The target is the RNA polymerase II subunit B1 CTD phosphatase RPAP2 homolog from Pichia kudriavzevii.

Target sequence: MTTVTVDDFKRLIHPLETHPLLTPKEANNLTYQIIELLMDKPCTSQLLQLLARYLTPQAYDALVEERIINHHCGYPLCPYSSSSIHDGEVNTVAKRLNMRAYYKTRYCSKRHYQCSEVFKRQLNSDALFMRVDLDREWFTEGSIENGIVLLEEEEGVVKSLNGLTID

Starting sequence of the 80-residue minibinder: MVEEIIKEFEKRAGQIPEEVLELLKQAGDYYRRRSKENPSEEVREQFIQILKNIIEDSLEGDEKLKELGLEAIEEVAKKQ

The two are predicted to dock like this:
Amino acid sequence: MTTVTVDDFKRLIHPLETHPLLTPKEANNLTYQIIELLMDKPCTSQLLQLLARYLTPQAYDALVEERIINHHCGYPLCPYSSSSIHDGEVNTVAKRLNMRAYYKTRYCSKRHYQCSEVFKRQLNSDALFMRVDLDREWFTEGSIENGIVLLEEEEGVVKSLNGLTID
Amino acid sequence: MVEEIIKEFEKRAGQIPEEVLELLKQAGDYYRRRSKENPSEEVREQFIQILKNIIEDSLEGDEKLKELGLEAIEEVAKKQ
């Protein structure tokens, strides 16, 4: 099981690289290809940040559901898989009665549930076929330049600052 | 603008398929937000291209209806 990288994704979208705007069918096909690429594999943080350009919250939910159906932690950075993760009939009831029961069948940990939700809430709700300038440059360094902050990266910065400020 | 385009399209074609109508309305909501943020010719042209993409893509198998939709877009766009 290999981790999917930005280069892997760029090979997938190579025919679309010069398209600053996708048609509805092209957008649906790309969304499906993203889900198929990541439903049973983890990806790098750089790729997840890039994918925010192409994902709506609904498409991300679909990706998470497909990962769960394939017995993977819902969070795309996570390599964890186990038969204990599955799309069961308990999802809605578990969420009402016990948040722990809800995320334990969908994520390897509360932590990855939180990481997933932080990523999801940064996503643009505009349909992919309405997104312009999809061919704009992507910077492989720094989520700030690309506008997406992952919870893991935010905590890393805090730890670095705390190490600097401790006398 | 999208309301005018829908009216012109209905005038030429009679009835717009529900799926197409829904996509056109979504694009109209998007354009109203974007034009308030950035009232520019660029945003207008991007919006017009989004509408053409909807017509060409959603009506791929119906070339007469596609032509009527594209004509409606062009007719309304010229009024600027």

All structures and binding outcomes described here are computed predictions, and none has been measured in an experiment.

## Mutant 1: Q46M and E60Q

The pair Q46M and E60Q is disfavored by the calculation. In the binder's third helix, Met46 rests against target Val132 just as glutamine did. Loop residue Glu60, however, trades its salt bridge with target Lys25 for a hydrogen bond, so the missing charge is a plausible cost. The starting design remains the parent sequence.

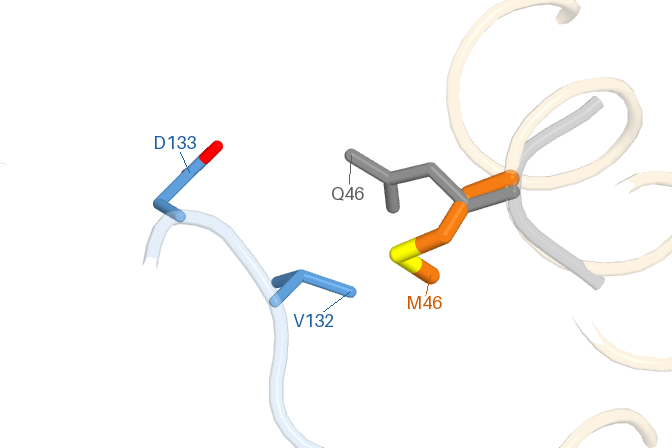
Q46M near target Val132 and Asp133, with the old side chain gray, the new one orange and target residues blue. These views use one predicted model apiece and draw its polar contacts as dashes; the text follows the consensus of the predictions, so the two can differ.

## Mutant 2: Q26M and Q80N

Together, Q26M and Q80N are favored by the calculation, and both enter the parent sequence. Gln26, in the binder's second helix, only grazes target Met130, whereas methionine packs against both Phe129 and Met130. Covering this hydrophobic patch probably explains the gain, since the binder's terminal residue 80 makes no lasting contact in either form.

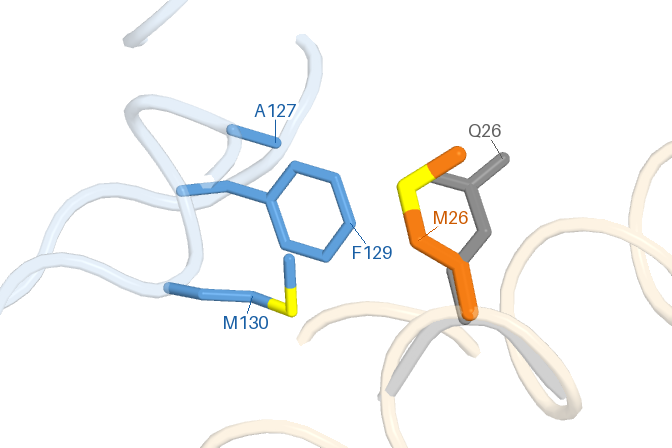
Q26M with target Ala127, Phe129 and Met130.

## Mutant 3: L23D and Q49D

With L23D and Q49D, the mutant is strongly disfavored. Binder position 23, in the second helix, still meets target Phe129, but now presses a carboxylate against the ring, likely at a desolvation cost. In the third helix, the shorter Asp49 nearly loses the contact that glutamine made with target Leu21.

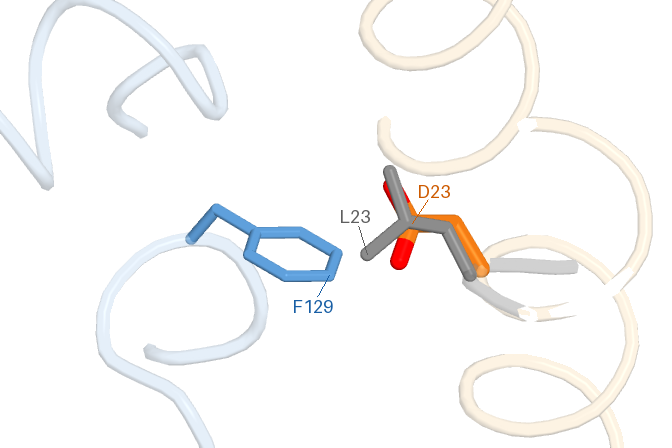
L23D beside target Phe129.

## Mutant 4: R33K and N53L

The replacements R33K and N53L are heavily disfavored by the calculation. In the parent sequence, second-helix Arg33 forms a salt bridge with target Asp126, and third-helix Asn53 lies against target Thr23. The mutant cannot be placed reliably on the target, so its contacts offer no explanation.

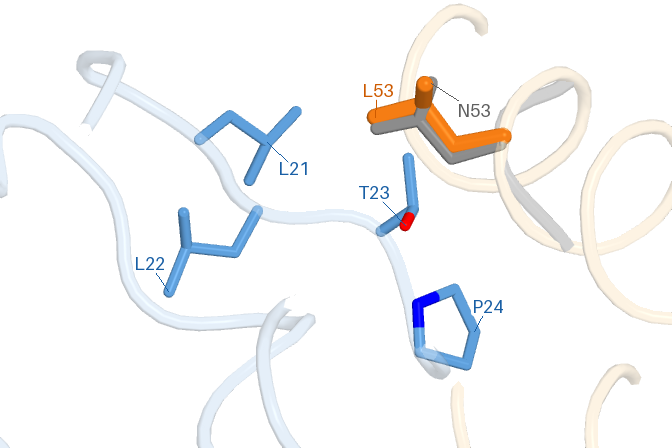
N53L, overlaid on the parent's pose, with target Leu21, Leu22, Thr23 and Pro24.

## Mutant 5: Q46M and Q49H

Combining Q46M with Q49H gives a strongly disfavored mutant. Binder Met46 keeps target Val132 and adds Leu21, while His49 touches Leu21 as glutamine did. The contacts do not account for so large a setback.

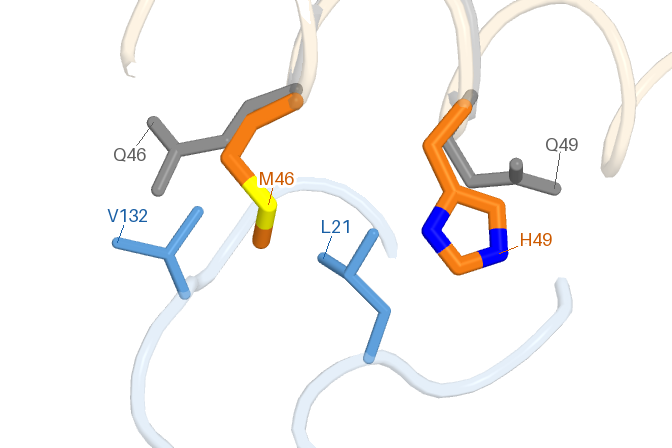
Q46M and Q49H with target Leu21 and Val132.

## Mutant 6: I50L and D57E

Given I50L and D57E, both in the third helix, the calculation strongly disfavors the result. The parent's Ile50 nestles among target Leu21, Phe129 and Met130. Its Asp57 lies along target Thr23, Pro24 and Lys25, hydrogen bonding to Thr23 and the Lys25 backbone. Both replacements preserve chemistry, which hints that shape matters, but the mutant's placement is too uncertain to show how.

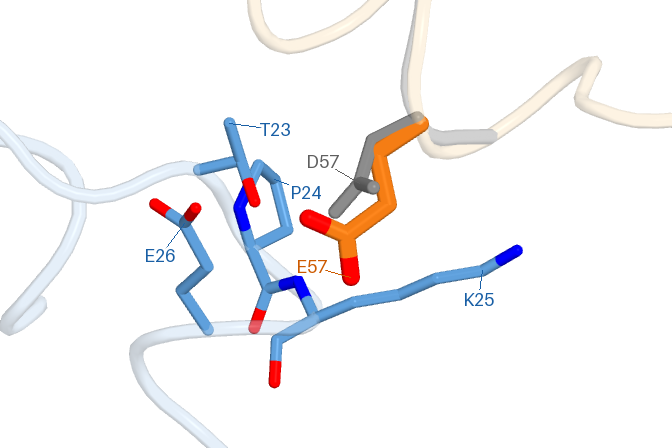
D57E, overlaid on the parent's pose, with target Thr23, Pro24, Lys25 and Glu26.

## Mutant 7: L23M and L24M

The neighboring replacements L23M and L24M are favored by the calculation and join the parent sequence. Binder Met23 retains target Phe129 and also reaches Pro24. A longer, flexible side chain that remains nonpolar seems well suited to spanning the two rings. Binder residue 24 has no consistent target contact before or after.

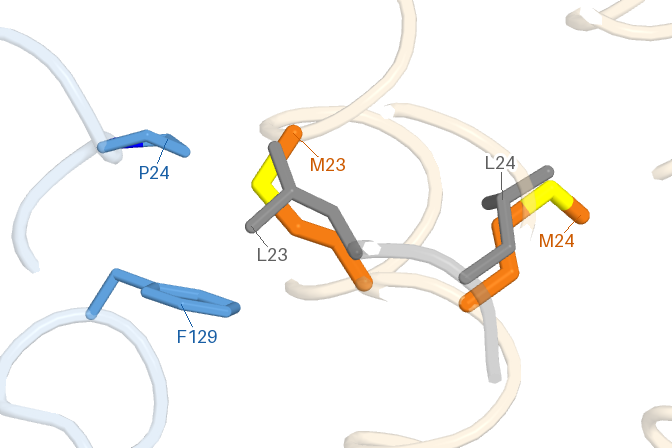
L23M and L24M with target Pro24 and Phe129.

## Mutant 8: R33N and D57Y

A mutant carrying R33N and D57Y is sharply disfavored. Short, neutral Asn33 gives up the salt bridge to target Asp126. Bulky Tyr57 touches only target Pro24, without aspartate's hydrogen bonds. The disruption appears to spread, as binder Ile50 loses target Phe129 and binder Glu60 loses its bridge to Lys25.

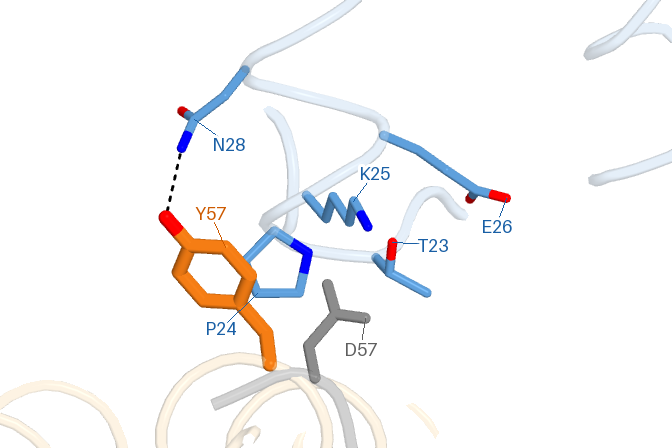
D57Y with target Thr23, Pro24, Lys25, Glu26 and Asn28.

## Mutant 9: R33H and Q49V

R33H paired with Q49V is strongly disfavored by the calculation. Binder Val49 preserves the contact with target Leu21, but His33 no longer engages the target. Histidine is shorter than arginine and mostly uncharged, making the lost bridge to target Asp126 the likelier cause.

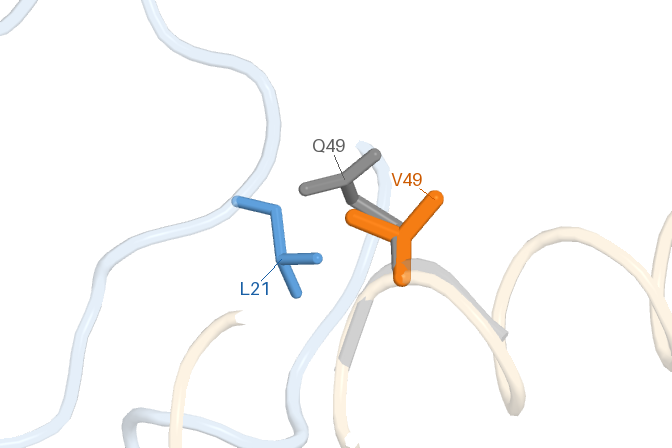
Q49V beside target Leu21.

## Mutant 10: I50L and E60H

When I50L accompanies E60H, the mutant is disfavored by a wide margin. Binder Leu50 keeps isoleucine's hydrophobic partners. His60 merely brushes target Lys25, where glutamate formed a salt bridge, and binder Asp57 loses its hydrogen bond to target Thr23. These polar losses may be responsible, although leucine's different branching could also contribute.

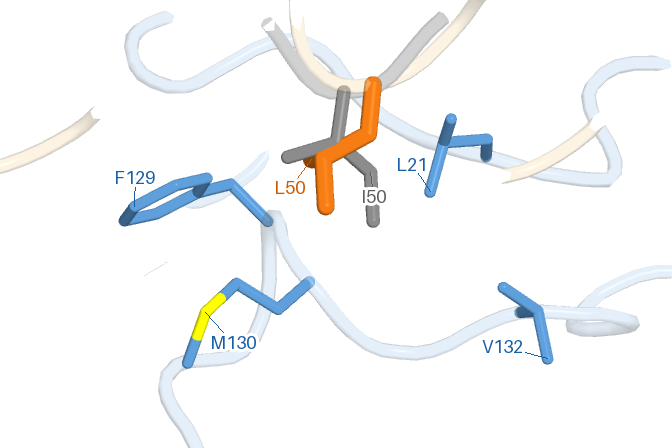
I50L among target Leu21, Phe129, Met130 and Val132.

## Mutant 11: Q46L and I50Q

Q46L and I50Q together are heavily disfavored. Binder Leu46 stays against target Val132. Gln50 keeps target Leu21 and gains a hydrogen bond to the Met130 backbone, but stops packing against Phe129 and Met130. That bond is probably poor compensation for putting an amide in the hydrophobic center of the interface.

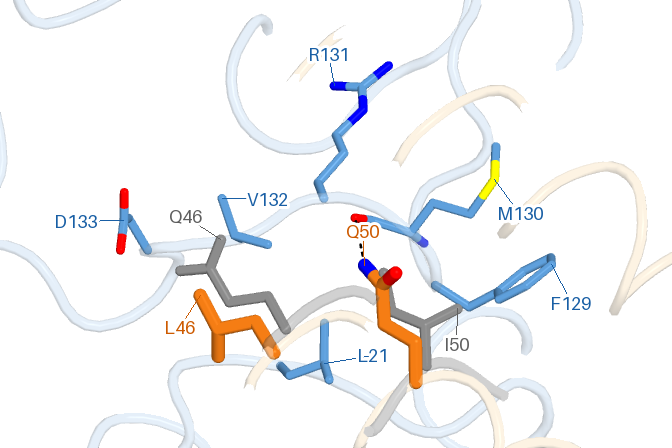
I50Q and Q46L with target Leu21 and the stretch from Phe129 to Asp133.

## Mutant 12: E42Q and N53Q

The combination of E42Q and N53Q is disfavored by the calculation. In the binder's third helix, Gln42 removes a negative charge near target Asp133. Gln53 keeps target Thr23, adds Leu21 and hydrogen bonds to the Leu22 backbone. Both changes look helpful, so the contacts leave this outcome unexplained.

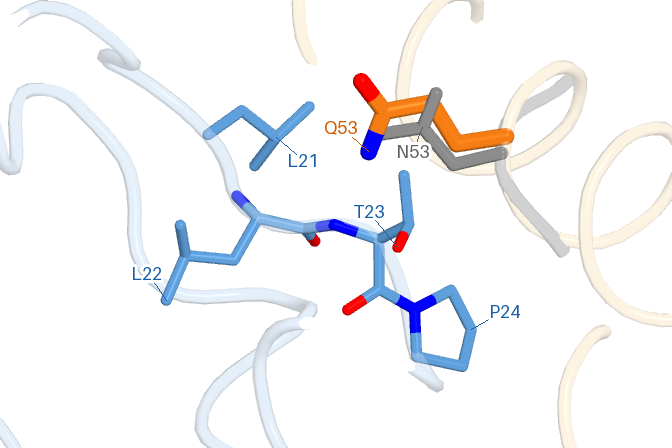
N53Q with target Leu21, Leu22, Thr23 and Pro24.

## Mutant 13: Y30N and E42K

With Y30N and E42K, the calculation favors the mutant, which becomes the parent sequence. Binder Lys42 turns a likely repulsion from target Asp133 into a salt bridge. In the second helix, Tyr30 lay against target Asp126 and Met130 and bonded to the Met130 backbone. The smaller Asn30 still touches Met130 and hydrogen bonds to Asp126 instead.

Binder Arg34 also settles against target Val132, and binder Met26 renews a contact with Phe129 that had lapsed. Better charge matching and a closer fit may both help, but neither replacement is tested alone.

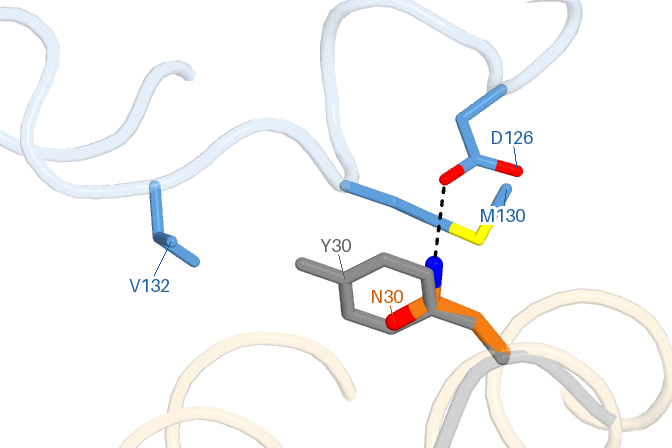
Y30N with target Asp126, Met130 and Val132.

## Mutant 14: Q46F and N53L

Introducing Q46F and N53L is strongly disfavored. Both side chains keep their target packing partners, Val132 and Thr23 respectively, and add Leu21. However, phenylalanine cannot make the hydrogen bond that the parent's Gln46 now offers target Asp133, and binder Lys42 loses its bridge to the same residue. Extra hydrophobic contact apparently fails to repay these losses.

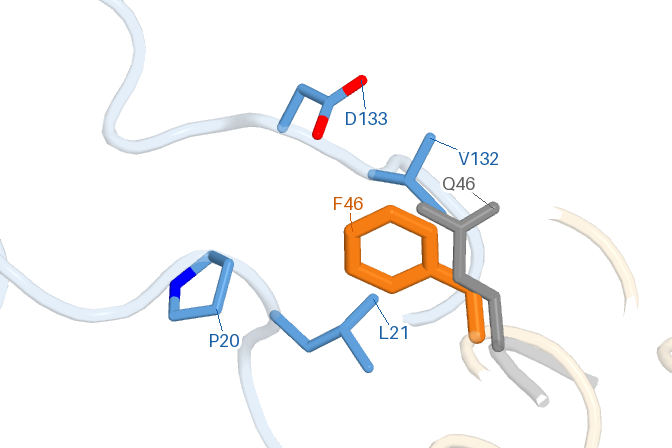
Q46F with target Pro20, Leu21, Val132 and Asp133.

## Mutant 15: N30D and D57E

N30D with D57E is disfavored by the calculation. Binder Asp30 puts a like charge beside target Asp126 in place of a hydrogen bond. The longer Glu57 still bonds to target Thr23 and the Lys25 backbone, but loses Pro24 and the bond from its own backbone to Lys25. Binder Met23, Met26 and Glu60 also lose their links to target Pro24, Phe129 and Lys25, respectively, suggesting a shifted fit.

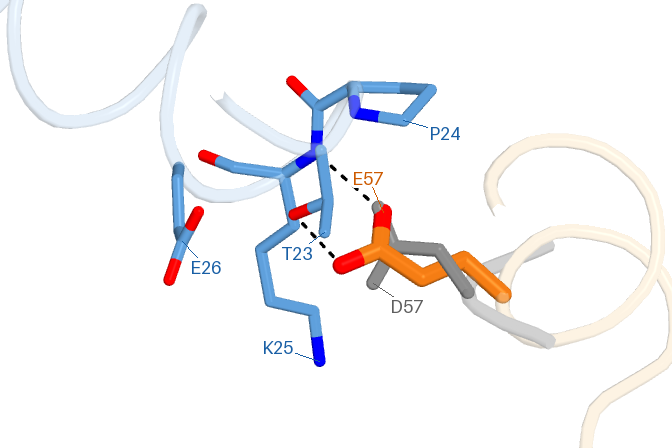
D57E with target Thr23, Pro24, Lys25 and Glu26.

## Mutant 16: K42R and I50V

The pair K42R and I50V is neither clearly favored nor disfavored, and the parent sequence stands. Binder Arg42 maintains the salt bridge to target Asp133, while Val50 keeps target Leu21, Phe129 and Met130. Valine shares isoleucine's branching at the beta carbon, which may be why it is tolerated.

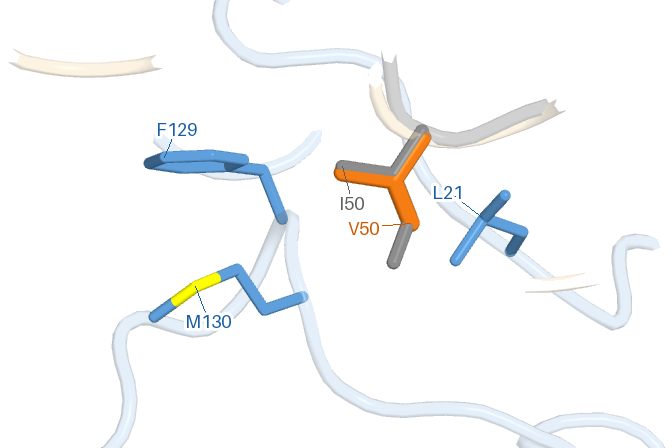
I50V among target Leu21, Phe129 and Met130.

## The resulting design

The best design is mutant 13, which the calculation strongly favors over the start, with a confidently predicted interface. It carries L23M, L24M, Q26M, Y30N, E42K and Q80N.

Final sequence: MVEEIIKEFEKRAGQIPEEVLEMMKMAGDNYRRRSKENPSEKVREQFIQILKNIIEDSLEGDEKLKELGLEAIEEVAKKN

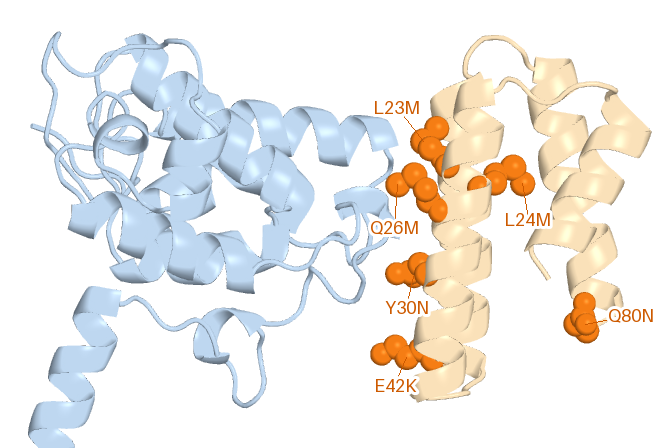
The final complex, with the target pale blue, the binder pale orange and side chains that differ from the start as orange spheres.

## What this target wants

The predictions favor a nonpolar center on the binder's second and third helices. Met23, Met26, Ile50 and Ile54 gather around target Phe129 and between them reach Leu21, Pro24 and Met130. Position 50 appears to suit isoleucine or valine.

Around that center, they favor matched polar partners: binder Asn30 and Arg33 for target Asp126, Gln46 and a lysine or arginine at 42 for target Asp133, Asp57 for target Thr23 and the Lys25 backbone, and Glu60 for the charge of Lys25. Binder Arg34, Gln49 and Asn53 add packing against target Val132, Leu21 and Thr23.

Because replacements come in pairs, individual preferences remain inferences. With that caution, the predictions argue against aspartate at binder positions 23 or 30, leucine or glutamine at 50, and giving up Arg33, Asp57 or Glu60. Every mutant that alters binder Gln46, Gln49 or Asn53 is also disfavored, even when it adds hydrophobic contact.